# Side-chain preferences of a minibinder against a universal stress protein

An arginine projects from a helix of the universal stress protein of *Actinomadura nitritigenes*, placing a positive charge beside a largely hydrophobic strand. A 66-residue minibinder directed at this site was varied by a script, with each mutant built on the current lead and compared with it. Structures and outcomes were computed rather than measured, and each change in binding represents how a structure prediction model scored that mutant's interface.

Target sequence: MQIMPEHRAVVVGVDGSPNSLAALHRAAREATERHARLDVVRVVNTGTMPRPLRTAREWLRLRDLVARAIPQTQHLTTRLKIVDGRPGEALAKAAEHAELLVIGAR

Starting binder sequence: MEARFEADRDGYLYFRIRVFRGRDRRYSGPPRVALSRRVRRFLRRLLRALRRRGPRQLEIIVIVPA

Predicted starting complex, target first:
Amino acid sequence: MQIMPEHRAVVVGVDGSPNSLAALHRAAREATERHARLDVVRVVNTGTMPRPLRTAREWLRLRDLVARAIPQTQHLTTRLKIVDGRPGEALAKAAEHAELLVIGAR
Amino acid sequence: MEARFEADRDGYLYFRIRVFRGRDRRYSGPPRVALSRRVRRFLRRLLRALRRRGPRQLEIIVIVPA
Repeated sequence: MQIMPEHRAVVVGVDGSPNSLAALHRAAREATERHARLDVVRVVNTGTMPRPLRTAREWLRLRDLVARAIPQTQHLTTRLKIVDGRPGEALAKAAEHAELLVIGAR
Repeated sequence: MEARFEADRDGYLYFRIRVFRGRDRRYSGPPRVALSRRVRRFLRRLLRALRRRGPRQLEIIVIVPA
């Protein structure tokens, strides 16, 4: 029937803007069509404190965003990541082994 | 690098960039499209970082407001 390609990943960068939901929808469709996992990456600013509480809040916000964007009826492997650093460098690292990167502008 | 604009079914516009590291198509700045200065700067930085450590082939979809 089908064989899932190894190491196939679609990465989507989300920054909390209104375009993040659209980017998630598009990335989920692409991952489904490609039979690839979806890596959802949130890049956060290094200088924000307190880190433990902010990290927990960012994880909850990210999980909520993904739940709104991706219906649970889809059999889509999803990984959530929160990365500290500069957005371009963090996304390039996250996409090191990916075939597609989806980002929302603004 | 190649870019084209299409409309999404959700009413958003996007374009797709194909990036090939180590090919005769150079890994250079964002395509000449009507993007905000902020987005172009971000894409330029992203493409520079991908030259250092990105995959050999990568497609990038940028979703822009309609």

In the starting model, the binder's third strand paired with the target backbone from E99 to A105. The binder's helix lay against that segment and the target helix containing A92, while its first two strands faced the helix bearing the arginine, R26.

## 1. Y14D/R16I

Y14D/R16I was level with the starting design by the score. On the second strand, aspartate replaced tyrosine's packing and hydrogen bond to target R26 with a salt bridge. Isoleucine gave up a salt bridge to target E30 but removed a positive charge near R26 and R34, so gains and losses may have cancelled.

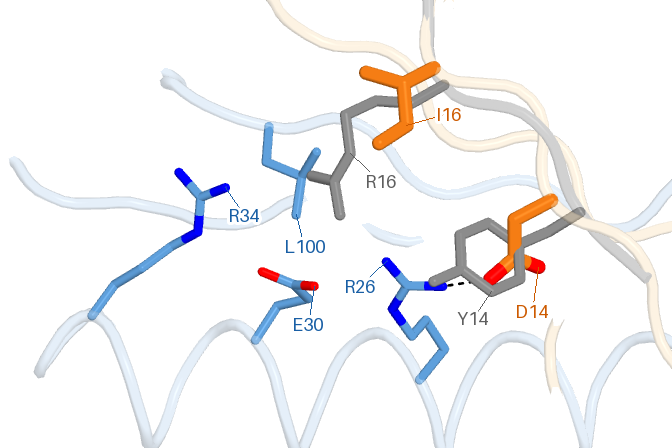
Y14D and R16I near target R26, E30 and R34, with old side chains gray, new ones orange and target residues blue. Each close-up shows one of several predicted models, with close polar atoms joined by dashes; only those that persist from model to model count as bonds in the text.

## 2. D8W/L50F

The predicted effect of D8W/L50F was neutral. Tryptophan removed the first strand's salt bridge to target R29, while phenylalanine in the helix kept leucine's contact with target A92 and also reached A95. Neither edit was retained.

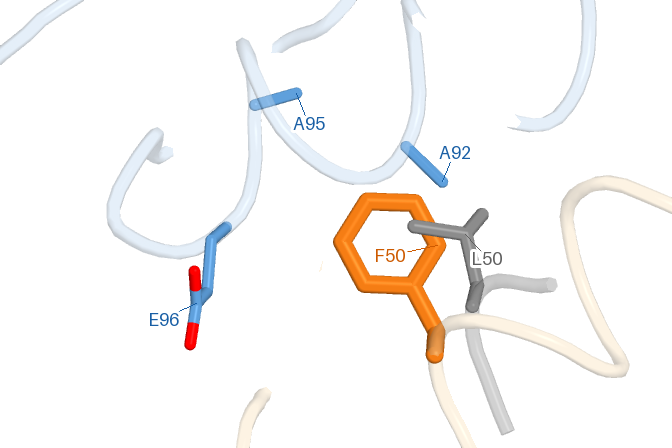
L50F beside target A92, A95 and E96.

## 3. D8G/R52V

D8G/R52V was expected neither to help nor to hurt, and the starting design remained the current lead. Binder D8 had paired with target R29, and binder R52, in the helix, with target E89. Neither replacement made a lasting contact, suggesting that these salt bridges were dispensable.

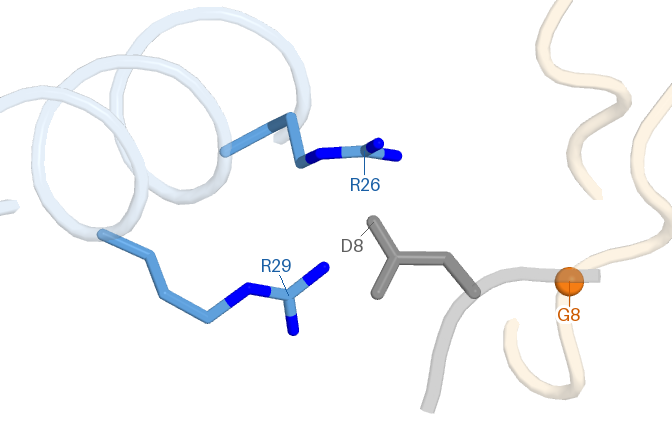
D8G with target R26 and R29.

## 4. S36Y/I63M

S36Y/I63M left the score essentially unchanged and was set aside. Loop position 36 had no persistent target partner in either form. On the third strand, methionine lay against target A22, A23 and R26 as isoleucine had, consistent with an exchange between hydrophobic residues of similar volume.

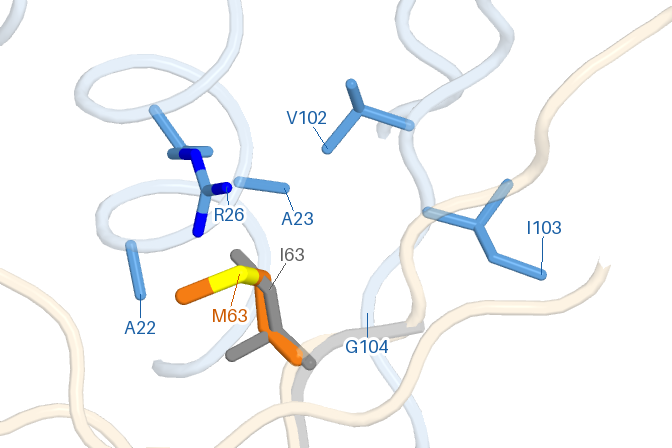
I63M facing target A22, A23 and R26.

## 5. R51A/I63A

R51A/I63A was superior by the score and became the current lead. Helix position 51 engaged the target neither before nor after. A63 kept the backbone hydrogen bonds to target I103 and A105 but shed the packing against A22, A23 and R26, while binder Y12 gained a hydrogen bond to target N19 and binder E6 a salt bridge to R26. A smaller side chain may have let the sheet settle more comfortably, although the edits were not tested separately.

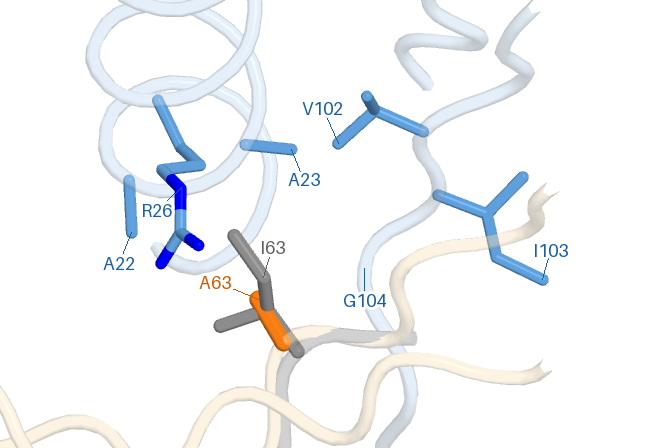
I63A among target A22, A23, R26 and I103.

## 6. Y12F/I61D

Y12F/I61D had a negative predicted effect and was discarded. Without its hydroxyl, binder residue 12 no longer hydrogen-bonded to target N19. Aspartate at 61 formed a salt bridge with target R26, but brought negative charge close to E30 and against the hydrophobic L100 and V102, a setting probably better suited to isoleucine.

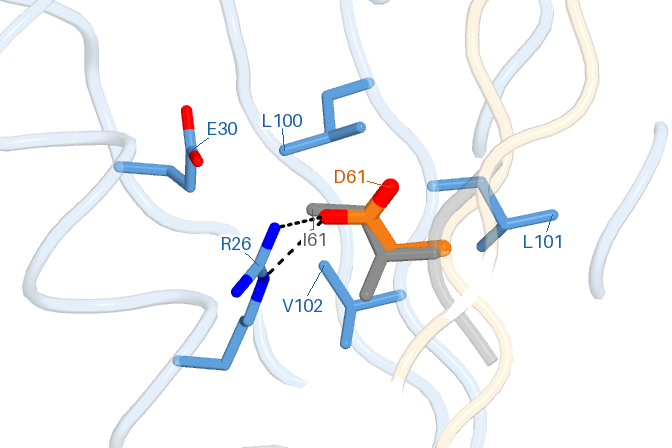
I61D with target R26, E30, L100 and V102.

## 7. I60G/A63M

By the score, I60G/A63M was inferior to the current lead. Methionine restored packing against target A22, A23 and R26, while the bonds from binder E6 to R26 and binder Y12 to N19 disappeared. Position 60 only grazed the target in either form, but flexible glycine may have weakened the third strand, so either edit could have been responsible.

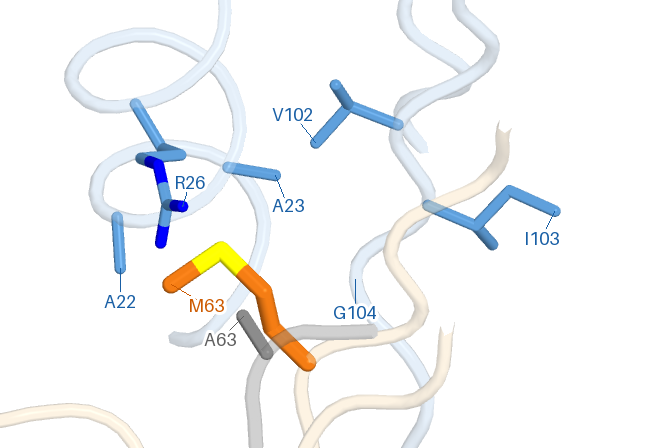
A63M beside target A22, A23 and R26.

## 8. P55W/V62M

P55W/V62M was expected to hurt binding and was not kept. The loop proline had rested on target E96, which tryptophan scarcely reached. On the third strand, methionine retained valine's contact with target I103 but lost A105. Both larger residues thus appeared to fit less closely.

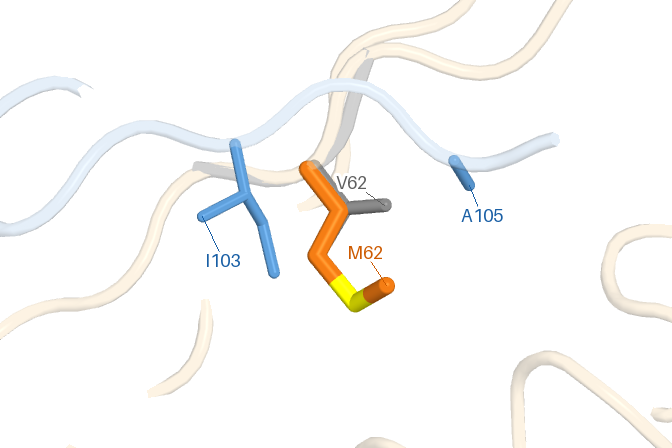
V62M with target I103 and A105.

## 9. D8A/Y12K

For D8A/Y12K the predicted effect was negative, and the current lead stood. Alanine removed the salt bridge to target R29, and lysine touched target A22 but lost tyrosine's contacts with N19. Since mutants 2 and 3 had tolerated the loss of D8, lysine was the likelier cause, perhaps because its charge suited this uncharged patch poorly.

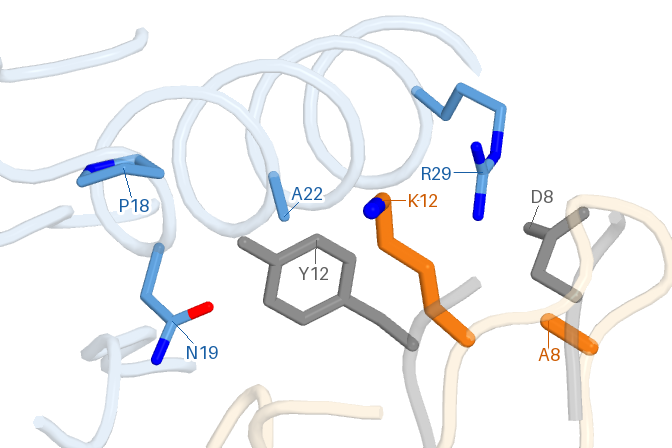
Y12K and D8A near target N19, A22 and R29.

## 10. R16N/I61R

R16N/I61R proved inferior by the score and was dropped. Asparagine lost the salt bridge to target E30, and the arginine at 61 formed one in its place. That arginine also sat near the like charges of target R26 and R34 and gave up isoleucine's packing on V102. Together with mutant 6, this suggested that position 61 disfavored either charge.

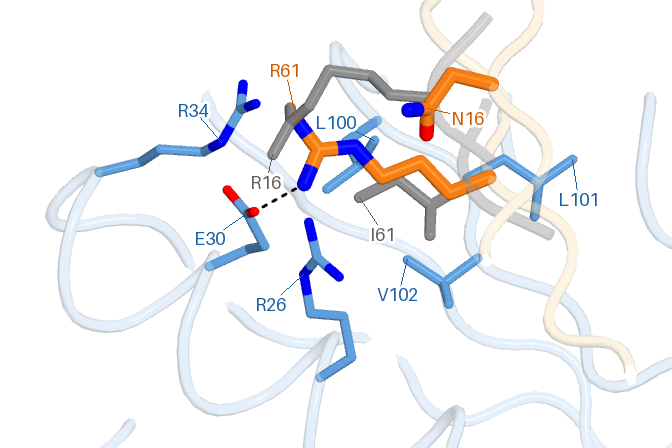
I61R and R16N among target R26, E30, R34 and V102.

## 11. A51R/P55V

A51R/P55V made no appreciable difference to the score and was not adopted. Valine preserved proline's contact with target E96, and the restored arginine found no stable target partner. This tolerance of R51 pointed to I63A as the more probable source of the gain in mutant 5.

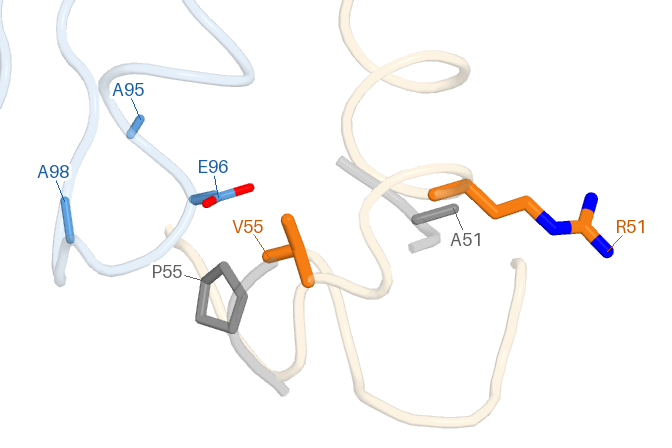
P55V and A51R with target A95, E96 and A98.

## 12. R38K/A63P

The score did not separate R38K/A63P from the current lead, which stayed in place. Lysine in the helix avoided arginine's close approach to target R106. Proline, which lacks an amide hydrogen, lost the backbone bonds to target I103 and A105 and leaned on I103 instead. Reduced repulsion or the new packing may have compensated.

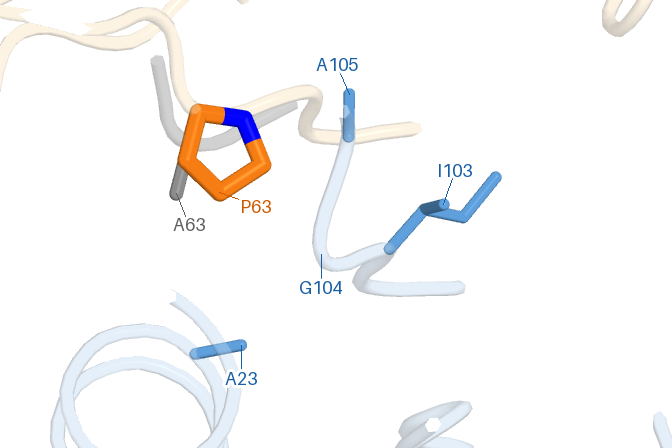
A63P beside target A23, I103 and A105.

## 13. R16N/L43V/L50F

R16N/L43V/L50F had a strongly negative predicted effect and was rejected. Asparagine forfeited the salt bridge to target E30, valine only brushed target I103 as leucine had, and phenylalanine again added A95. These contacts did not explain so large a decline, since mutants 1 and 2 had tolerated similar changes at 16 and 50. Valine, a poor helix former, may have disturbed the binder itself.

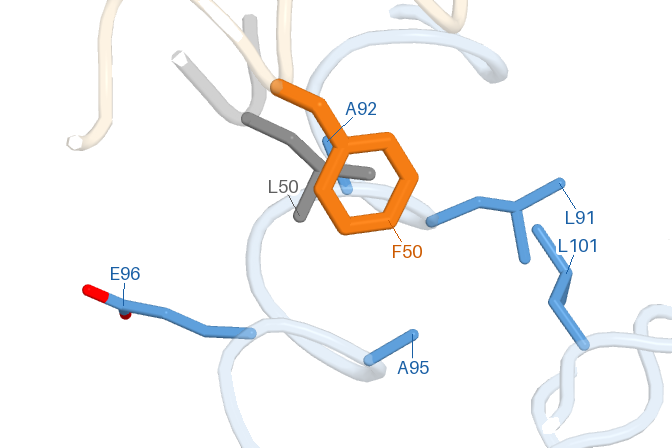
L50F near target L91, A92, A95 and L101.

## 14. Y12N/V39F

Y12N/V39F was expected to help binding, and both edits were carried forward. In the helix, valine had touched only target A105, whereas phenylalanine covered I103, G104 and A105. Glycine leaves the backbone exposed, offering a flat surface for an aromatic ring. This packing, with a new hydrogen bond from binder S36 to the backbone of target R106, plausibly outweighed the loss of tyrosine's contacts with N19.

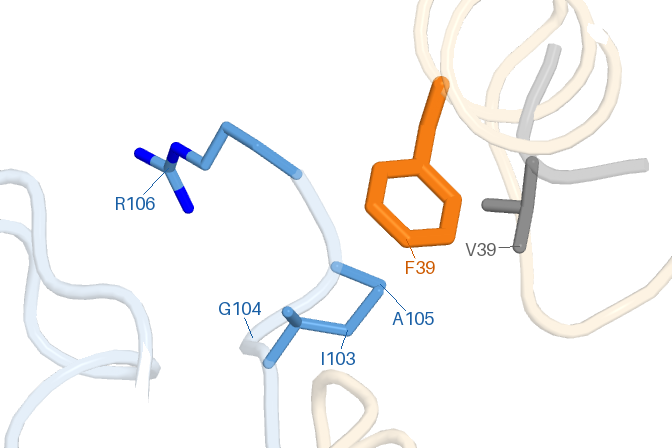
V39F with target I103, G104, A105 and R106.

## 15. Y14K/A63W

Y14K/A63W was far inferior by the score and went no further. Lysine lost tyrosine's hydrogen bond to the backbone of target A22 and set a positive charge beside R26, against which the bulky tryptophan also lay. Binder E6 and I61 both lost contact with R26, suggesting a combination of repulsion and crowding.

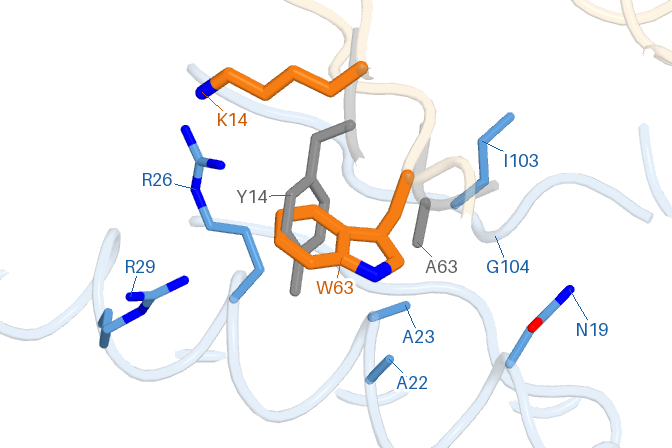
A63W and Y14K facing target A22, A23 and R26.

## 16. Y14F/F42M

The predicted effect of Y14F/F42M was positive, making this mutant the current lead. F14 lay against target A22 and R26 without tyrosine's hydrogen bond. M42 kept target P87 and G88 but released L91 and I103, while binder R45 gained a salt bridge to target E89 and binder S36 paired with the backbone of R106. Flexible methionine may have let the helix reseat, though neither edit could be credited alone.

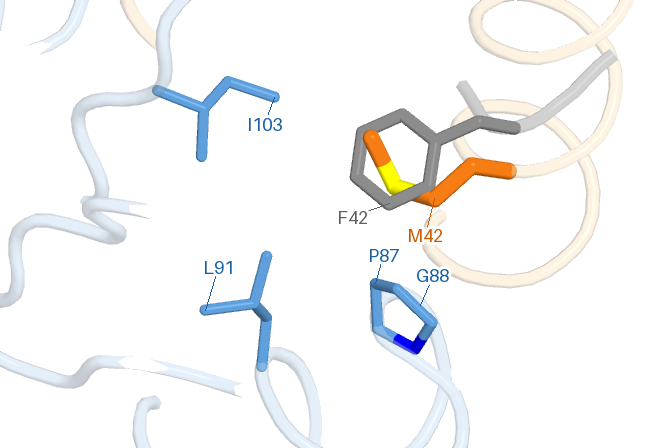
F42M among target P87, G88, L91 and I103.

## 17. I17F/I61V/V64I

I17F/I61V/V64I was superior by the score and replaced the current lead. V61 preserved the backbone pairing and the packing on target R26, L100 and V102, but withdrew from charged E30. Position 17 on the second strand stayed off the interface, and loop position 64 remained marginal, although neighboring P65 gained contact with target R106. These small shifts did not clearly explain the gain.

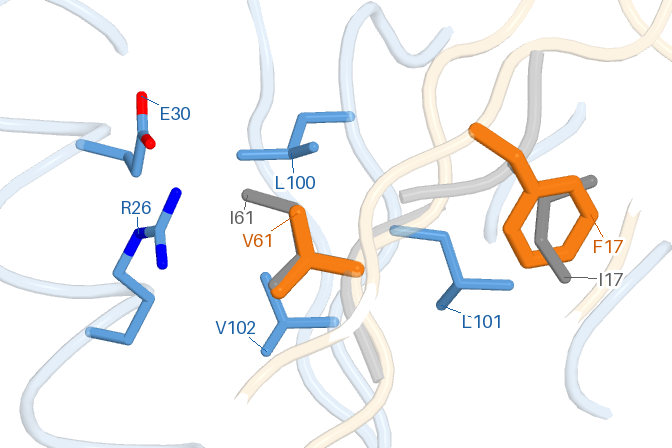
I61V and I17F with target R26, E30, L100 and V102.

## 18. F14M/R45N/L58H

F14M/R45N/L58H was expected to hurt, and its edits were not retained. Methionine maintained the contacts with target A22 and R26, but asparagine lost the salt bridge to E89. Histidine left the site that leucine had filled against target A98 through L101, and binder E59 lost its backbone bond to E99. The more polar residue may have loosened this end of the strand pairing.

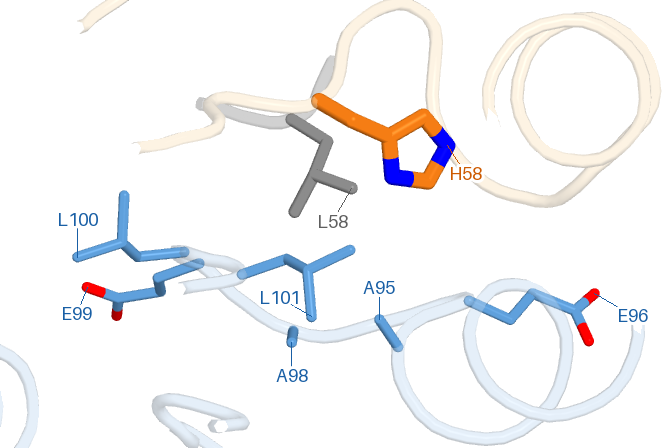
L58H near target E96, A98, E99, L100 and L101.

## 19. F14D/R16Q/A63N

With F14D/R16Q/A63N, the predicted effect was strongly negative. Aspartate traded packing on target A22 and R26 for a salt bridge to R26, and glutamine exchanged the E30 salt bridge for a hydrogen bond to R26. Asparagine kept the strand pairing but placed a larger, polar group against target A23, and the backbone bond to N19 was lost. Similar edits at 14 and 16 had been neutral in mutant 1, which tentatively implicated A63N.

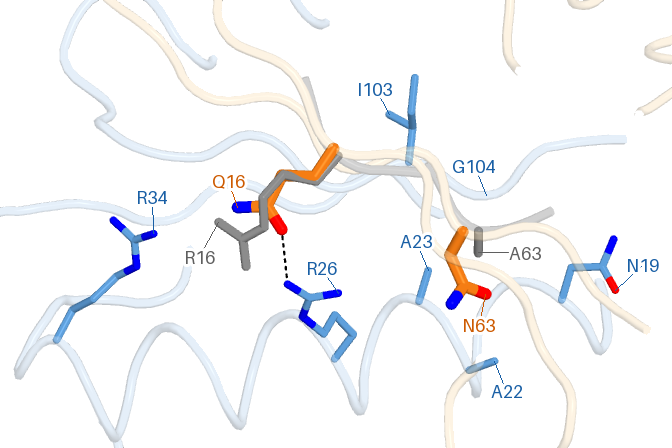
A63N and R16Q among target N19, A23, R26 and R34.

## The final design and the preferences of the site

Mutant 17 was the best design overall, far superior to the start by the score and with a confidently predicted interface. It carried Y12N/Y14F/I17F/V39F/F42M/R51A/I61V/I63A/V64I.

Final binder sequence: MEARFEADRDGNLFFRFRVFRGRDRRYSGPPRVALSRRFRRMLRRLLRALARRGPRQLEIVVAIPA

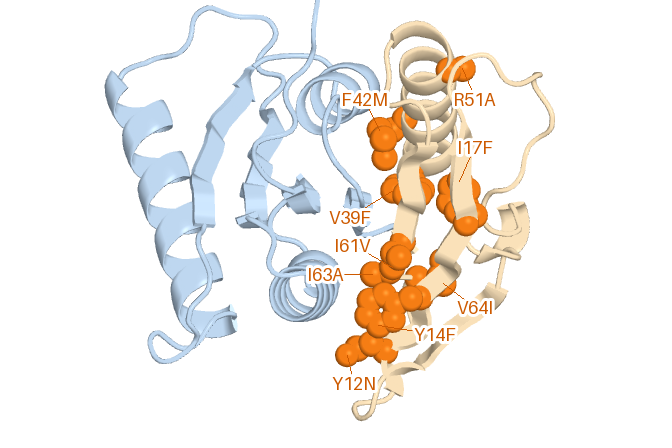
The final complex, with the target pale blue, the binder pale orange and side chains that differ from the start shown as orange spheres.

Because every mutant combined edits, the preferences of individual positions remained inferences. The predictions favored an interface built on the binder's third strand, paired with the target backbone through residues 59, 61 and 63. Its preferred side chains were nonpolar: leucine at 58 against target A98 through L101, valine at 61 against L100 and V102, and valine at 62 against I103 and A105. Position 63, facing the target helix, was best kept small, with alanine retained and proline tolerated.

Around this strand, the favored designs placed an aromatic ring at 39 over target G104, methionine at 42 against P87 and G88, leucines at 46 and 50 against A92, and phenylalanine at 14 alongside A22 and R26. Salt bridges bordered this core, joining binder E6, R16, R45 and E59 to target R26, E30, E89 and R34, respectively, although adding a salt bridge was no guarantee of a predicted gain.

The predictions disfavored mutants with either charge at 61, a large or polar residue at 63, lysine at 12 or 14, or histidine at 58. They also argued for caution with edits that might weaken the binder's own strand or helix, such as glycine at 60 or valine at 43.